# Fitting a nanobody to a loop and nearby strands of isopentenyl-diphosphate Delta-isomerase

The surface covered by this nanobody was a loop of mixed hydrophobic and acidic residues, together with neighbouring strands, on isopentenyl-diphosphate Delta-isomerase from Actinomycetes.

Target sequence: MSHHDGENEGTSADSGYDDFVILLDDDGNHIGTAPRATVHSQHTPRHLAFSCHVLDVGGRVLVTRRALTKVAWPGVWTNTCCGHPRVGETIIDAAVRRTHQELGLDLDPRRMRVVLPDFSYRATDSGGIVEDEFCPVVVARLSLPEELVELNPDPDEVEEVAWVGWQDMYDLARSMPALLSPWAVEQMLEFGPDLPVVR

Starting nanobody: EVQLVESGGGLVQPGGSLTLSCAASGFTVSSYVMAWYRQAPGKKRELVAGVTLSGEDYYMDSVKGRFTISRDNAKNSVYLQMNSLRAEDTAVYYCAARGKGGPILSPPYWGQGTLVTVSS

Here is the predicted structure of the unmutated complex.
């Protein structure tokens, strides 16, 4: 895919390669772009994102704790990976790219599906930072049990990781939502207690 | 002290067989996820075969049907039977162990490696 080729070549500051987000109007139409570094504030405009949930062969989901250095929701437990598609990038390709960058994990697009294509949310964290996102939700299934999955988390993105049974994640979201990011709670409640099917 | 010592590597012709052994000390192999990895020159280390705590075996696609991982709990050892060897199986083979109770990001314990060369 052309949007995965070497755009971040020759620099040590890989964060620059996610520099732009796609801005949306109230109807979801692309109306422009904005630098990612400055888009999140008390006045965050609506923009395109994705969320991804990665399952091992046995149906355990990989959850992450956001790095303490993240601007929005620092230190909060959440789904596997979130990010912002680039112009011309599909939701699946964005999930593959960011999961590799944040976790060193290489997803197979043939084992991925957009499960909640119309998910959106608006939330404000404890520091007053707003997210306002149209955010299709992807599920990916690995071919290995979590015990044999190698990860290489980027410490600027991910503080901790854990593998959690799907039912346990759903029960956590339902009974103790304060322990998770608001979008992960809403996504788990929309999925329900049964493991999503990925063909 | 945790130690993993691989043996059994060597030079073998294509189509031949080798058995790799991994002797463990400082822990009980049945309490760990045990795996064999390999690293060919110029390539990243890759998982070859693994056995979970529940005893389920997993293999990379290119070795399925040719390689078999096994444990001998009495000898506290793990083996890799390699049959129908091909030139692309040439690599340094490493035994690895990951304990149940450690932090999730803790690196596995590694052996020193044993070289397998498949050459005509």
């Amino acid at each position: 895919m052309s949007h995965h080729d070497g755009e971040n070549e020759g620099t040590s500051a890989d964060s620059g390669y996610d520099d732009f987000v796609i801005l949306l109007d109230d109807d979801g139409n692309h109306i422009g772009t904005a630098p990612r570094a400055t888009v999140h504030s008390q006045h965050t405009p609506r923009h395109l994102a994705f969320s991804c949930h990665v399952l091992d062969v046995g149906g355990r989901v990989l959850v992450t704790r956001r790095a303490l250095t993240k601007v929005a929701w620092p230190g909060v437990w959440t789904n596997t990976c979130c990010g912002h598609p680039r112009v011309g990038e599909t939701i699946i390709d964005a999930a593959v790219r960011r999961t590799h960058q944040e976790l060193g994990l290489d997803l197979d697009p043939r084992r991925m599906r957009v499960v909640l294509p119309d998910f959106s949310y608006r939330a404000t964290d404890s520091g007053g930072i707003v997210e306002d996102e149209f955010c299709p939700v992807v599920v990916a299934r690995l071919s290995l049990p979590e015990e044999l999955v190698e990860l290489n988390p980027d410490p600027d993105e991910v503080e901790e990781v854990a593998w959690v049974g799907w039912q346990d994640m759903y029960d956590l979201a339902r009974s103790m939502p304060a322990l998770l990011s608001p979008w992960a709670v809403e996504q788990m409640l929309e999925f329900g207690p049964d493991l999503p099917v990925v063909r | 002290e945790v130690q993993l010592v691989e043996s059994g590597g060597g030079l073998v012709q294509p189509g031949g067989s080798l058995t790799l052994s991994c002797a463990a000390s400082g822990f009980t192999v049945s309490s760990y996820v045990m795996a064999w990895y390999r690293q060919a020159p110029g390539k990243k280390r890759e998982l070859v075969a693994g056995v979970t705590l529940s005893g389920e075996d997993y293999y990379m696609d290119s070795v399925k049907g040719r390689f078999t991982i096994s444990r001998d709990n009495a000898k506290n050892s793990v083996y890799l039977q390699m049959n129908s060897l091909r030139a692309e199986d040439t690599a340094v083979y490493y035994c690895a162990a990951r304990g149940k109770g450690g932090p999730i990001l803790s690196p596995p314990y590694w052996g020193q490696g044993t070289l397998v060369t498949v050459s005509s």

All structures and shifts in binding came from computation, not experiment. Numbering is sequential along each chain and follows no antibody scheme. Each trial changed the template, meaning the best nanobody so far.

At the start, the nanobody's Y58 lay against target V57, P145 and L148, and its L47 against target L144 and L148. Its T52 touched target P145, V33 touched target E147, Y37 hydrogen-bonded to target E150, and I104 reached target V161.

## CDR3 and CDR2 across the site

Trial 1 made the change L105Y in CDR3, where the leucine had no lasting contact with the target. Predicted binding was stronger, and this became the template. The tyrosine hydrogen-bonded to the backbone of target L151 and rested against target L151 and P153. Nanobody R98 and P103 gained hydrogen bonds to the backbones of target V149 and V161, respectively, while Y37 let go of target E150. A longer side chain with a polar tip probably helped seat CDR3.

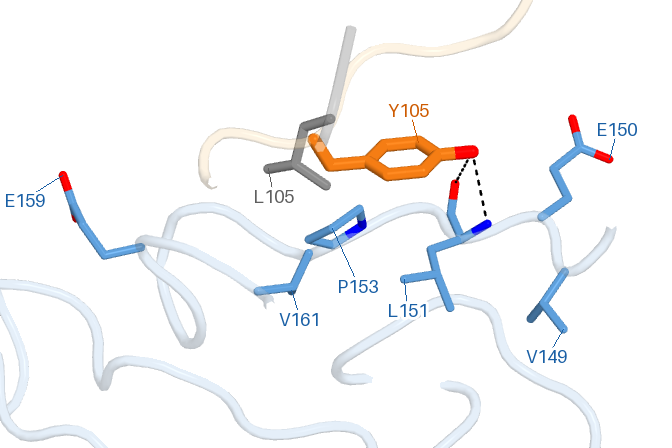
L105Y near target L151, P153 and V161, with the old side chain gray, the new one orange and target residues blue. Here and below, any dashes link polar atoms that lie close in one sampled model; only those that persist from model to model count as bonds in the text.

Trial 2 combined T52V+G99Y+Y105L. T52 in CDR2 had touched target P145 and E147, G99 in CDR3 had no regular partner, and Y105 had held target L151 and P153. The modelled interaction stayed about the same, so the template was kept. V52 met target E147 and L148, L105 met target E147, and Y99 found no partner. The hydrogen bonds gained in trial 1 disappeared, but a new salt bridge from nanobody K100 to target E146 may have helped compensate.

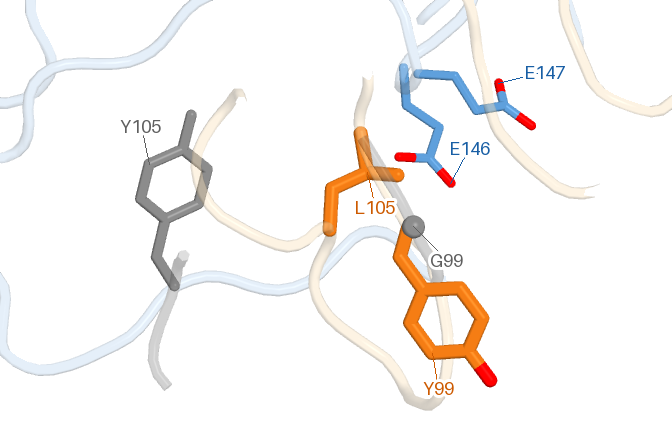
Y105L and G99Y near target E146 and E147, with the old binder laid onto the new pose.

Trial 3 tried G50F+T52L+L53H+P103L. In CDR2, G50 had grazed target L148, L53 had grazed target E147, and T52 had touched target P145 and E147. P103 in CDR3 had rested on target E160 and shared a backbone hydrogen bond with target V161. Predicted binding was far weaker, and the set was dropped. No reliable pose emerged. Crowding by phenylalanine at a glycine site was one possibility, but no single change could be blamed.

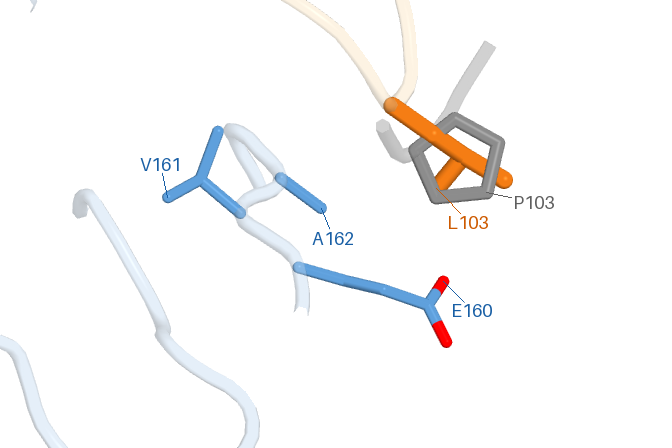
P103L beside target E160, V161 and A162.

Trial 4, R98I, replaced the CDR3 arginine that bonded to the backbone of target V149. The modelled interaction got weaker, and arginine stayed. Isoleucine only brushed target E147 and L148, and nanobody P103 lost its hold on target E160 and V161. The likely cost was giving up a side chain that could donate hydrogen bonds.

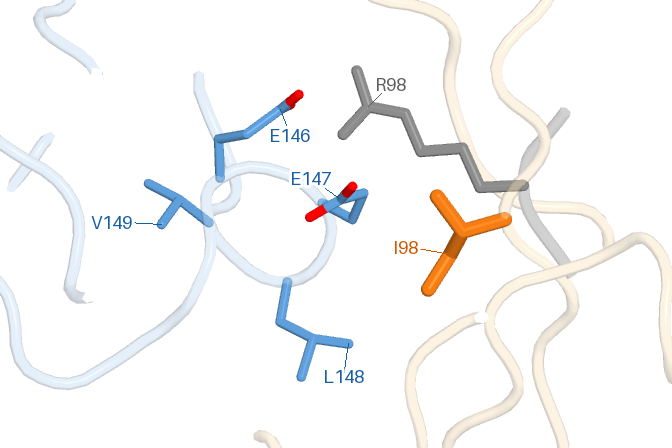
R98I beside target E146, E147, L148 and V149.

In trial 5, Y105F removed the hydroxyl from the tyrosine contacting target L151 and P153. This weakened predicted binding and was not kept. Phenylalanine lay against target P153 and V161 but made no bond to target L151, suggesting that the hydroxyl added something the ring alone could not.

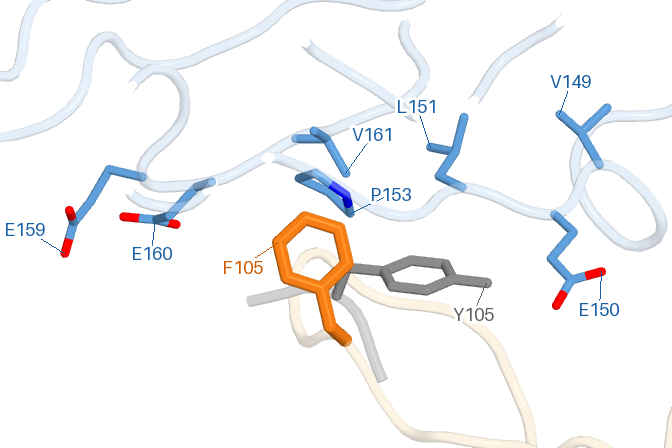
Y105F near target L151, P153 and V161.

Trial 6 introduced V33Y+Y58D+P103K. V33 in CDR1 had touched target E147 and L148, Y58 in CDR2 had covered target L144, P145 and L148, and P103 had engaged target E160 and V161. The modelled interaction became much weaker, leaving the template in place. The complex could not be placed with confidence. A charge facing hydrophobic residues was a plausible cause, though this trial did not isolate it.

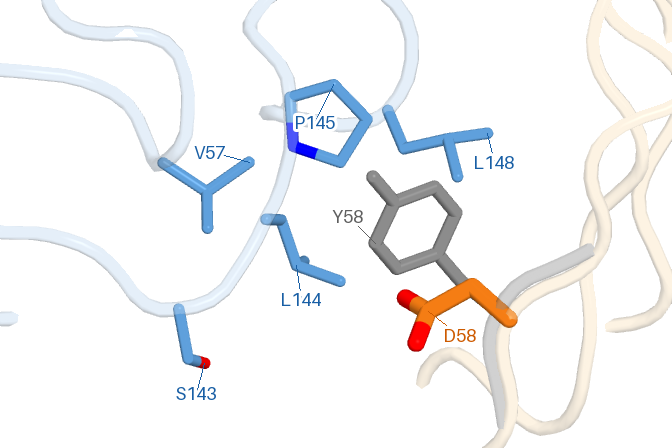
Y58D near target V57, L144, P145 and L148, with the variant laid onto the earlier design's pose.

Trial 7 tested P103F, again replacing the proline at target E160 and V161. Predicted binding hardly moved, and proline was retained. Phenylalanine only skimmed target V161, A162 and W163. Meanwhile nanobody I104 reached target W77, W110 reached target E150, and Y105 formed a backbone hydrogen bond with target V161. CDR3 apparently had another, comparable way to sit on the strands.

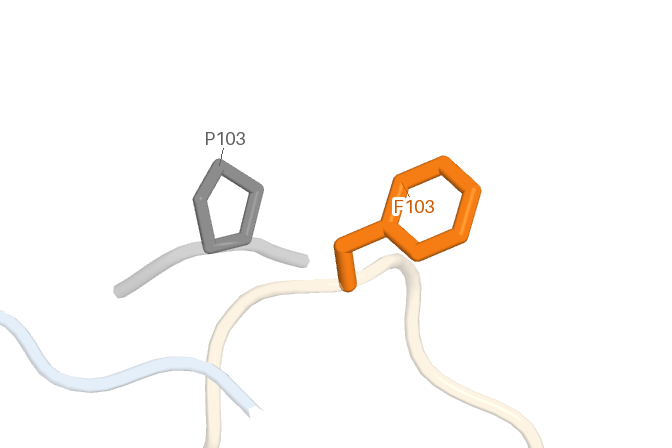
P103F, with the old binder laid onto the new pose and no target residue close enough to draw.

## Around target P145 and L148

Trial 8 made T52I, at the threonine touching target P145 and E147. The modelled interaction was essentially unchanged, as was the template. Isoleucine added contact with target L148, and nanobody R98 traded its bond to target V149 for a salt bridge with target E146. P103 lost target E160 and V161, which may have cancelled any gain.

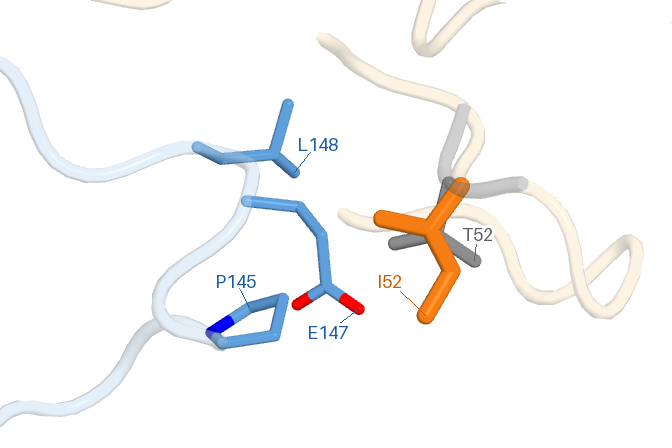
T52I beside target P145, E147 and L148.

Trial 9, A35G, trimmed a CDR1 alanine that lightly touched target L148. Predicted binding remained similar, and the change was not adopted. Glycine made no lasting contact, and other contacts reshuffled. The methyl group seemed to matter little.

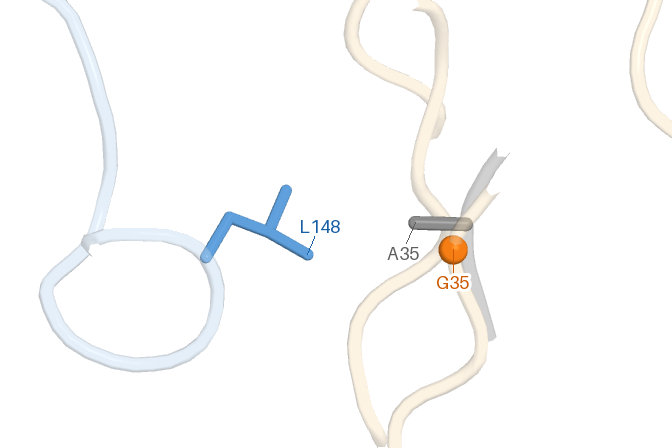
A35G near target L148.

Trial 10 combined T52I+G99R+P103L+S106R. T52 had touched target P145 and E147, and P103 target E160 and V161, while G99 and S106 in CDR3 had no regular partners. The modelled interaction got stronger, and all four changes entered the template. I52 added target L148, the L103 backbone bonded to that of target W163, and nanobody R98 formed a salt bridge with target E146. Neither new arginine made steady contact, although positive charge may have suited this acidic surface at a distance. T52I alone had been neutral, so the gain could be assigned only to the set.

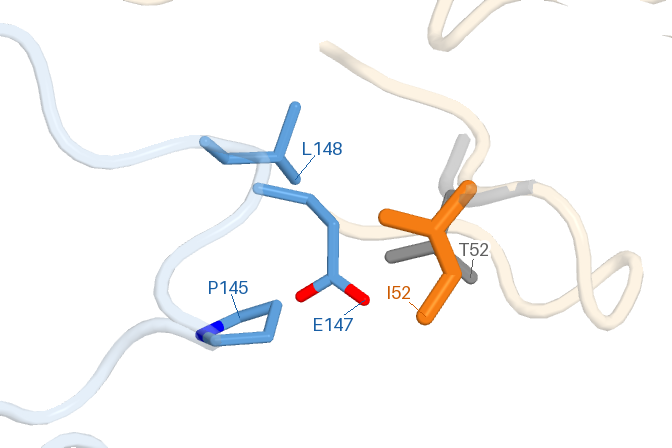
T52I with target P145, E147 and L148.

Trial 11 tested Y58D alone, replacing the ring over target L144, P145 and L148. Predicted binding was far weaker, so tyrosine stayed. Aspartate scarcely reached that patch, while nanobody V33 lost target L148 and I52 lost target P145. A short, charged side chain probably left the hydrophobic surface uncovered, and nearby target glutamates may have repelled it.

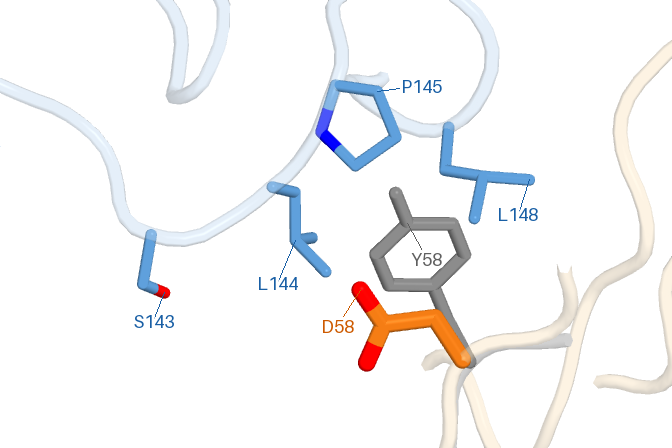
Y58D beside target S143, L144, P145 and L148.

## The acidic loop and its flanks

Trial 12 applied R98I to the newer template, where arginine paired with target E146 and bonded to the backbones of target E146 and E147. The result was a weaker modelled interaction, and the change was set aside. Isoleucine made only glancing contact with target E147 and L148. Nanobody L103, I104 and Y105 also lost contacts, suggesting that arginine helped position CDR3 in this template.

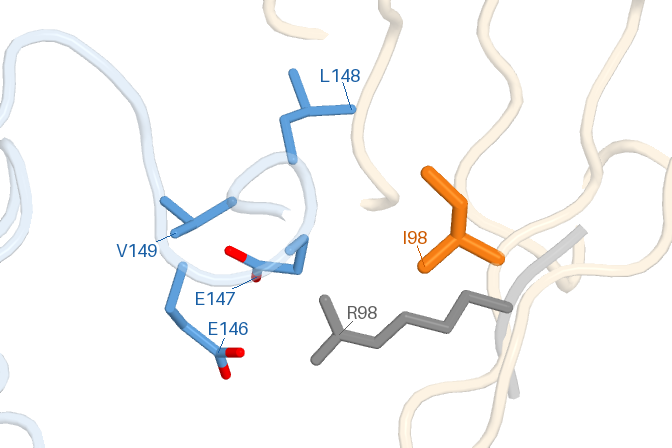
R98I near target E146, E147, L148 and V149.

Trial 13, R98Y, replaced the same arginine at target E146 and E147. Predicted binding came out weaker, and the template held. Tyrosine settled against target L148, but the arginine's polar contacts were gone, as was the salt bridge from nanobody K100 to target E146. Aromatic packing apparently did not make up for them.

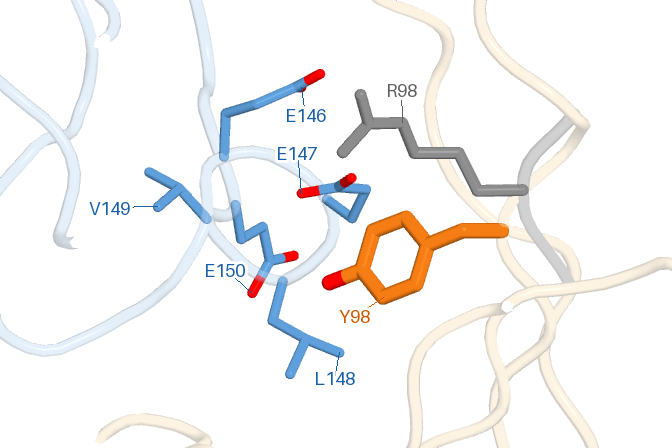
R98Y beside target residues E146 through E150.

Trial 14 made Y58T+L103Y+Y105K. Y58 had covered target L144, P145 and L148, L103 had bonded to the backbone of target W163, and Y105 had held target L151 and V161. The modelled interaction got much weaker, and nothing was carried forward. There was no trustworthy pose to inspect, but removing both interface tyrosines was a likely cause.

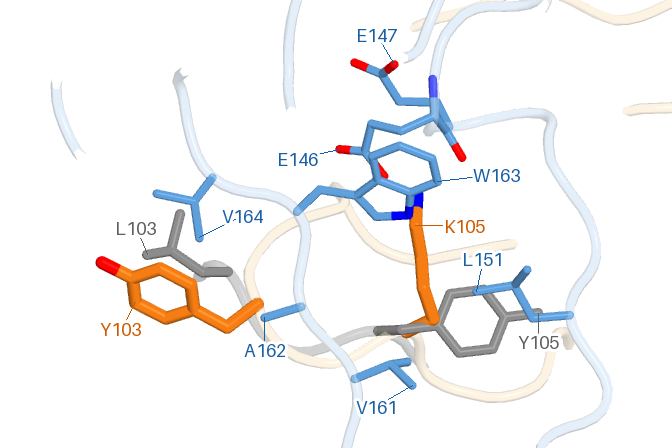
Y105K and L103Y near target L151, V161 and W163, with the variant laid onto the earlier design's pose.

Trial 15 tried Y58K at the tyrosine covering target L144, P145 and L148. Weaker predicted binding ruled it out. Lysine kept contact with target P145 and L148 but not L144. Its long hydrocarbon stem and positive charge may explain why it cost less than aspartate.

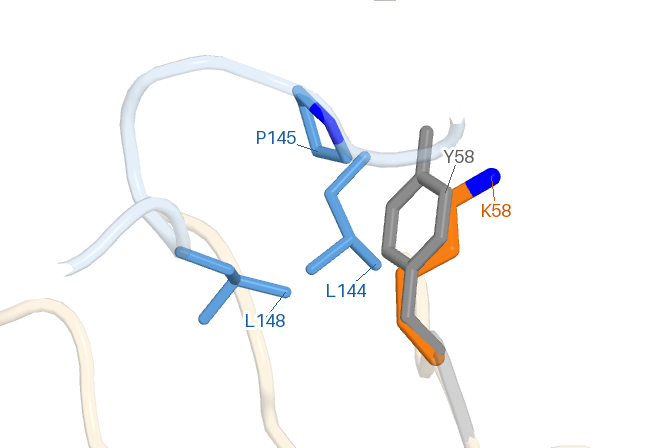
Y58K beside target L144, P145 and L148.

Trial 16, I104T, altered the CDR3 isoleucine resting on target W77. The modelled interaction was about as strong as before, and isoleucine remained. Threonine only grazed target V161, but neighbouring nanobody L103 took up contact with target W77, perhaps covering the loss.

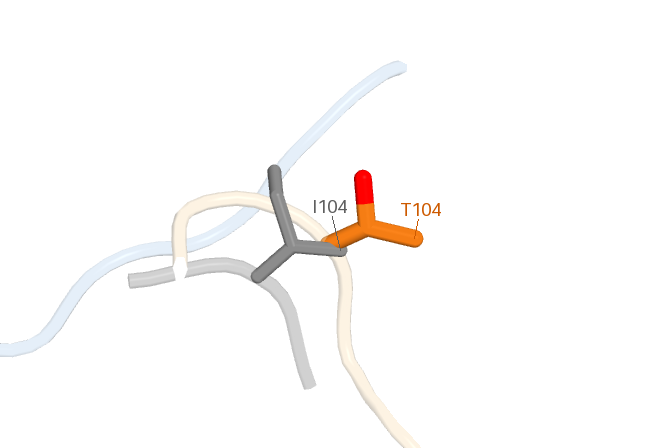
I104T, with the old binder laid onto the new pose and no target residue near enough to show.

Trial 17 combined R98I+G101R+P107V in CDR3. R98 had engaged target E146 and E147, while G101 and P107 had no lasting contacts. Predicted binding was stronger, and the set became the template. I98 merely brushed target E147 and L148, and neither R101 nor V107 found a steady partner. Nanobody Y58 gained target V57 and L103 gained target W77 and A162, though K100 lost its salt bridge. Since R98I alone had weakened predicted binding, its companions presumably compensated, perhaps by restoring charge or reshaping CDR3. The contacts did not settle how.

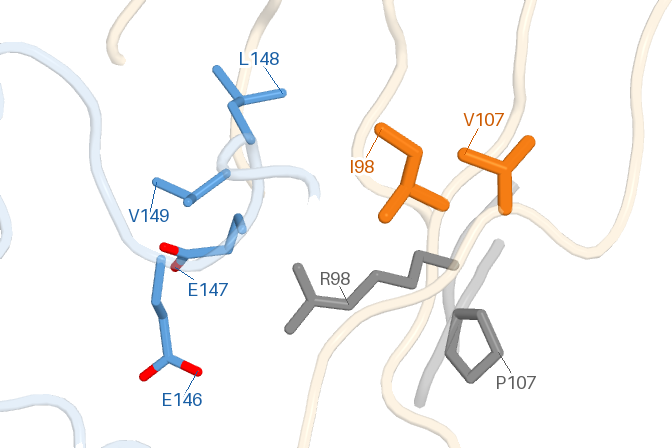
R98I and P107V near target E146, E147, L148 and V149.

## The interface as a whole

The best design came from trial 17 and carried T52I+R98I+G99R+G101R+P103L+L105Y+S106R+P107V. Its predicted binding was far stronger than that of the starting nanobody, and its interface was modelled with confidence.

Final nanobody: EVQLVESGGGLVQPGGSLTLSCAASGFTVSSYVMAWYRQAPGKKRELVAGVILSGEDYYMDSVKGRFTISRDNAKNSVYLQMNSLRAEDTAVYYCAAIRKRGLIYRVPYWGQGTLVTVSS

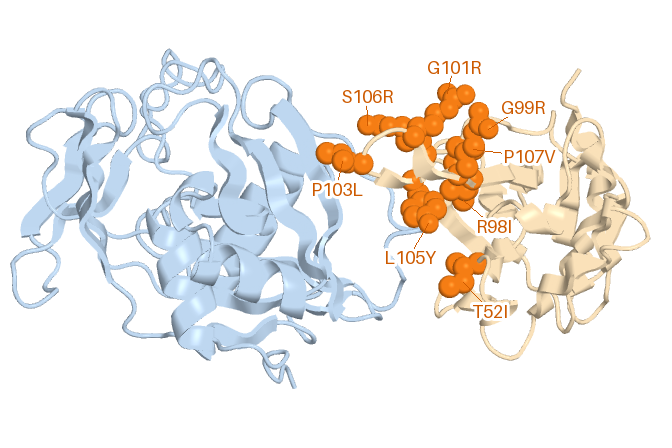
The whole final complex, with the target pale blue, the binder pale orange and side chains that differ from the start as orange spheres.

The predictions favored hydrophobic cover over target L144, P145 and L148, above all from a tyrosine at nanobody position 58, with L47, I52 and V33 alongside. In CDR3 they favored tyrosine at 105, which beat leucine and phenylalanine in single changes, although its partners shifted to target E146 and E147 in the final model. L103 covered target W77 and A162, and I104 covered target V161, but both positions tolerated substitution. Added CDR3 arginines appeared in both successful combinations, without proof of their individual value.

The changes to avoid, by these predictions, were a charged residue at nanobody position 58, especially aspartate, loss of the Y105 hydroxyl on its own, and replacement of R98 without accompanying CDR3 changes. Adding bulk at several CDR2 positions at once also looked risky.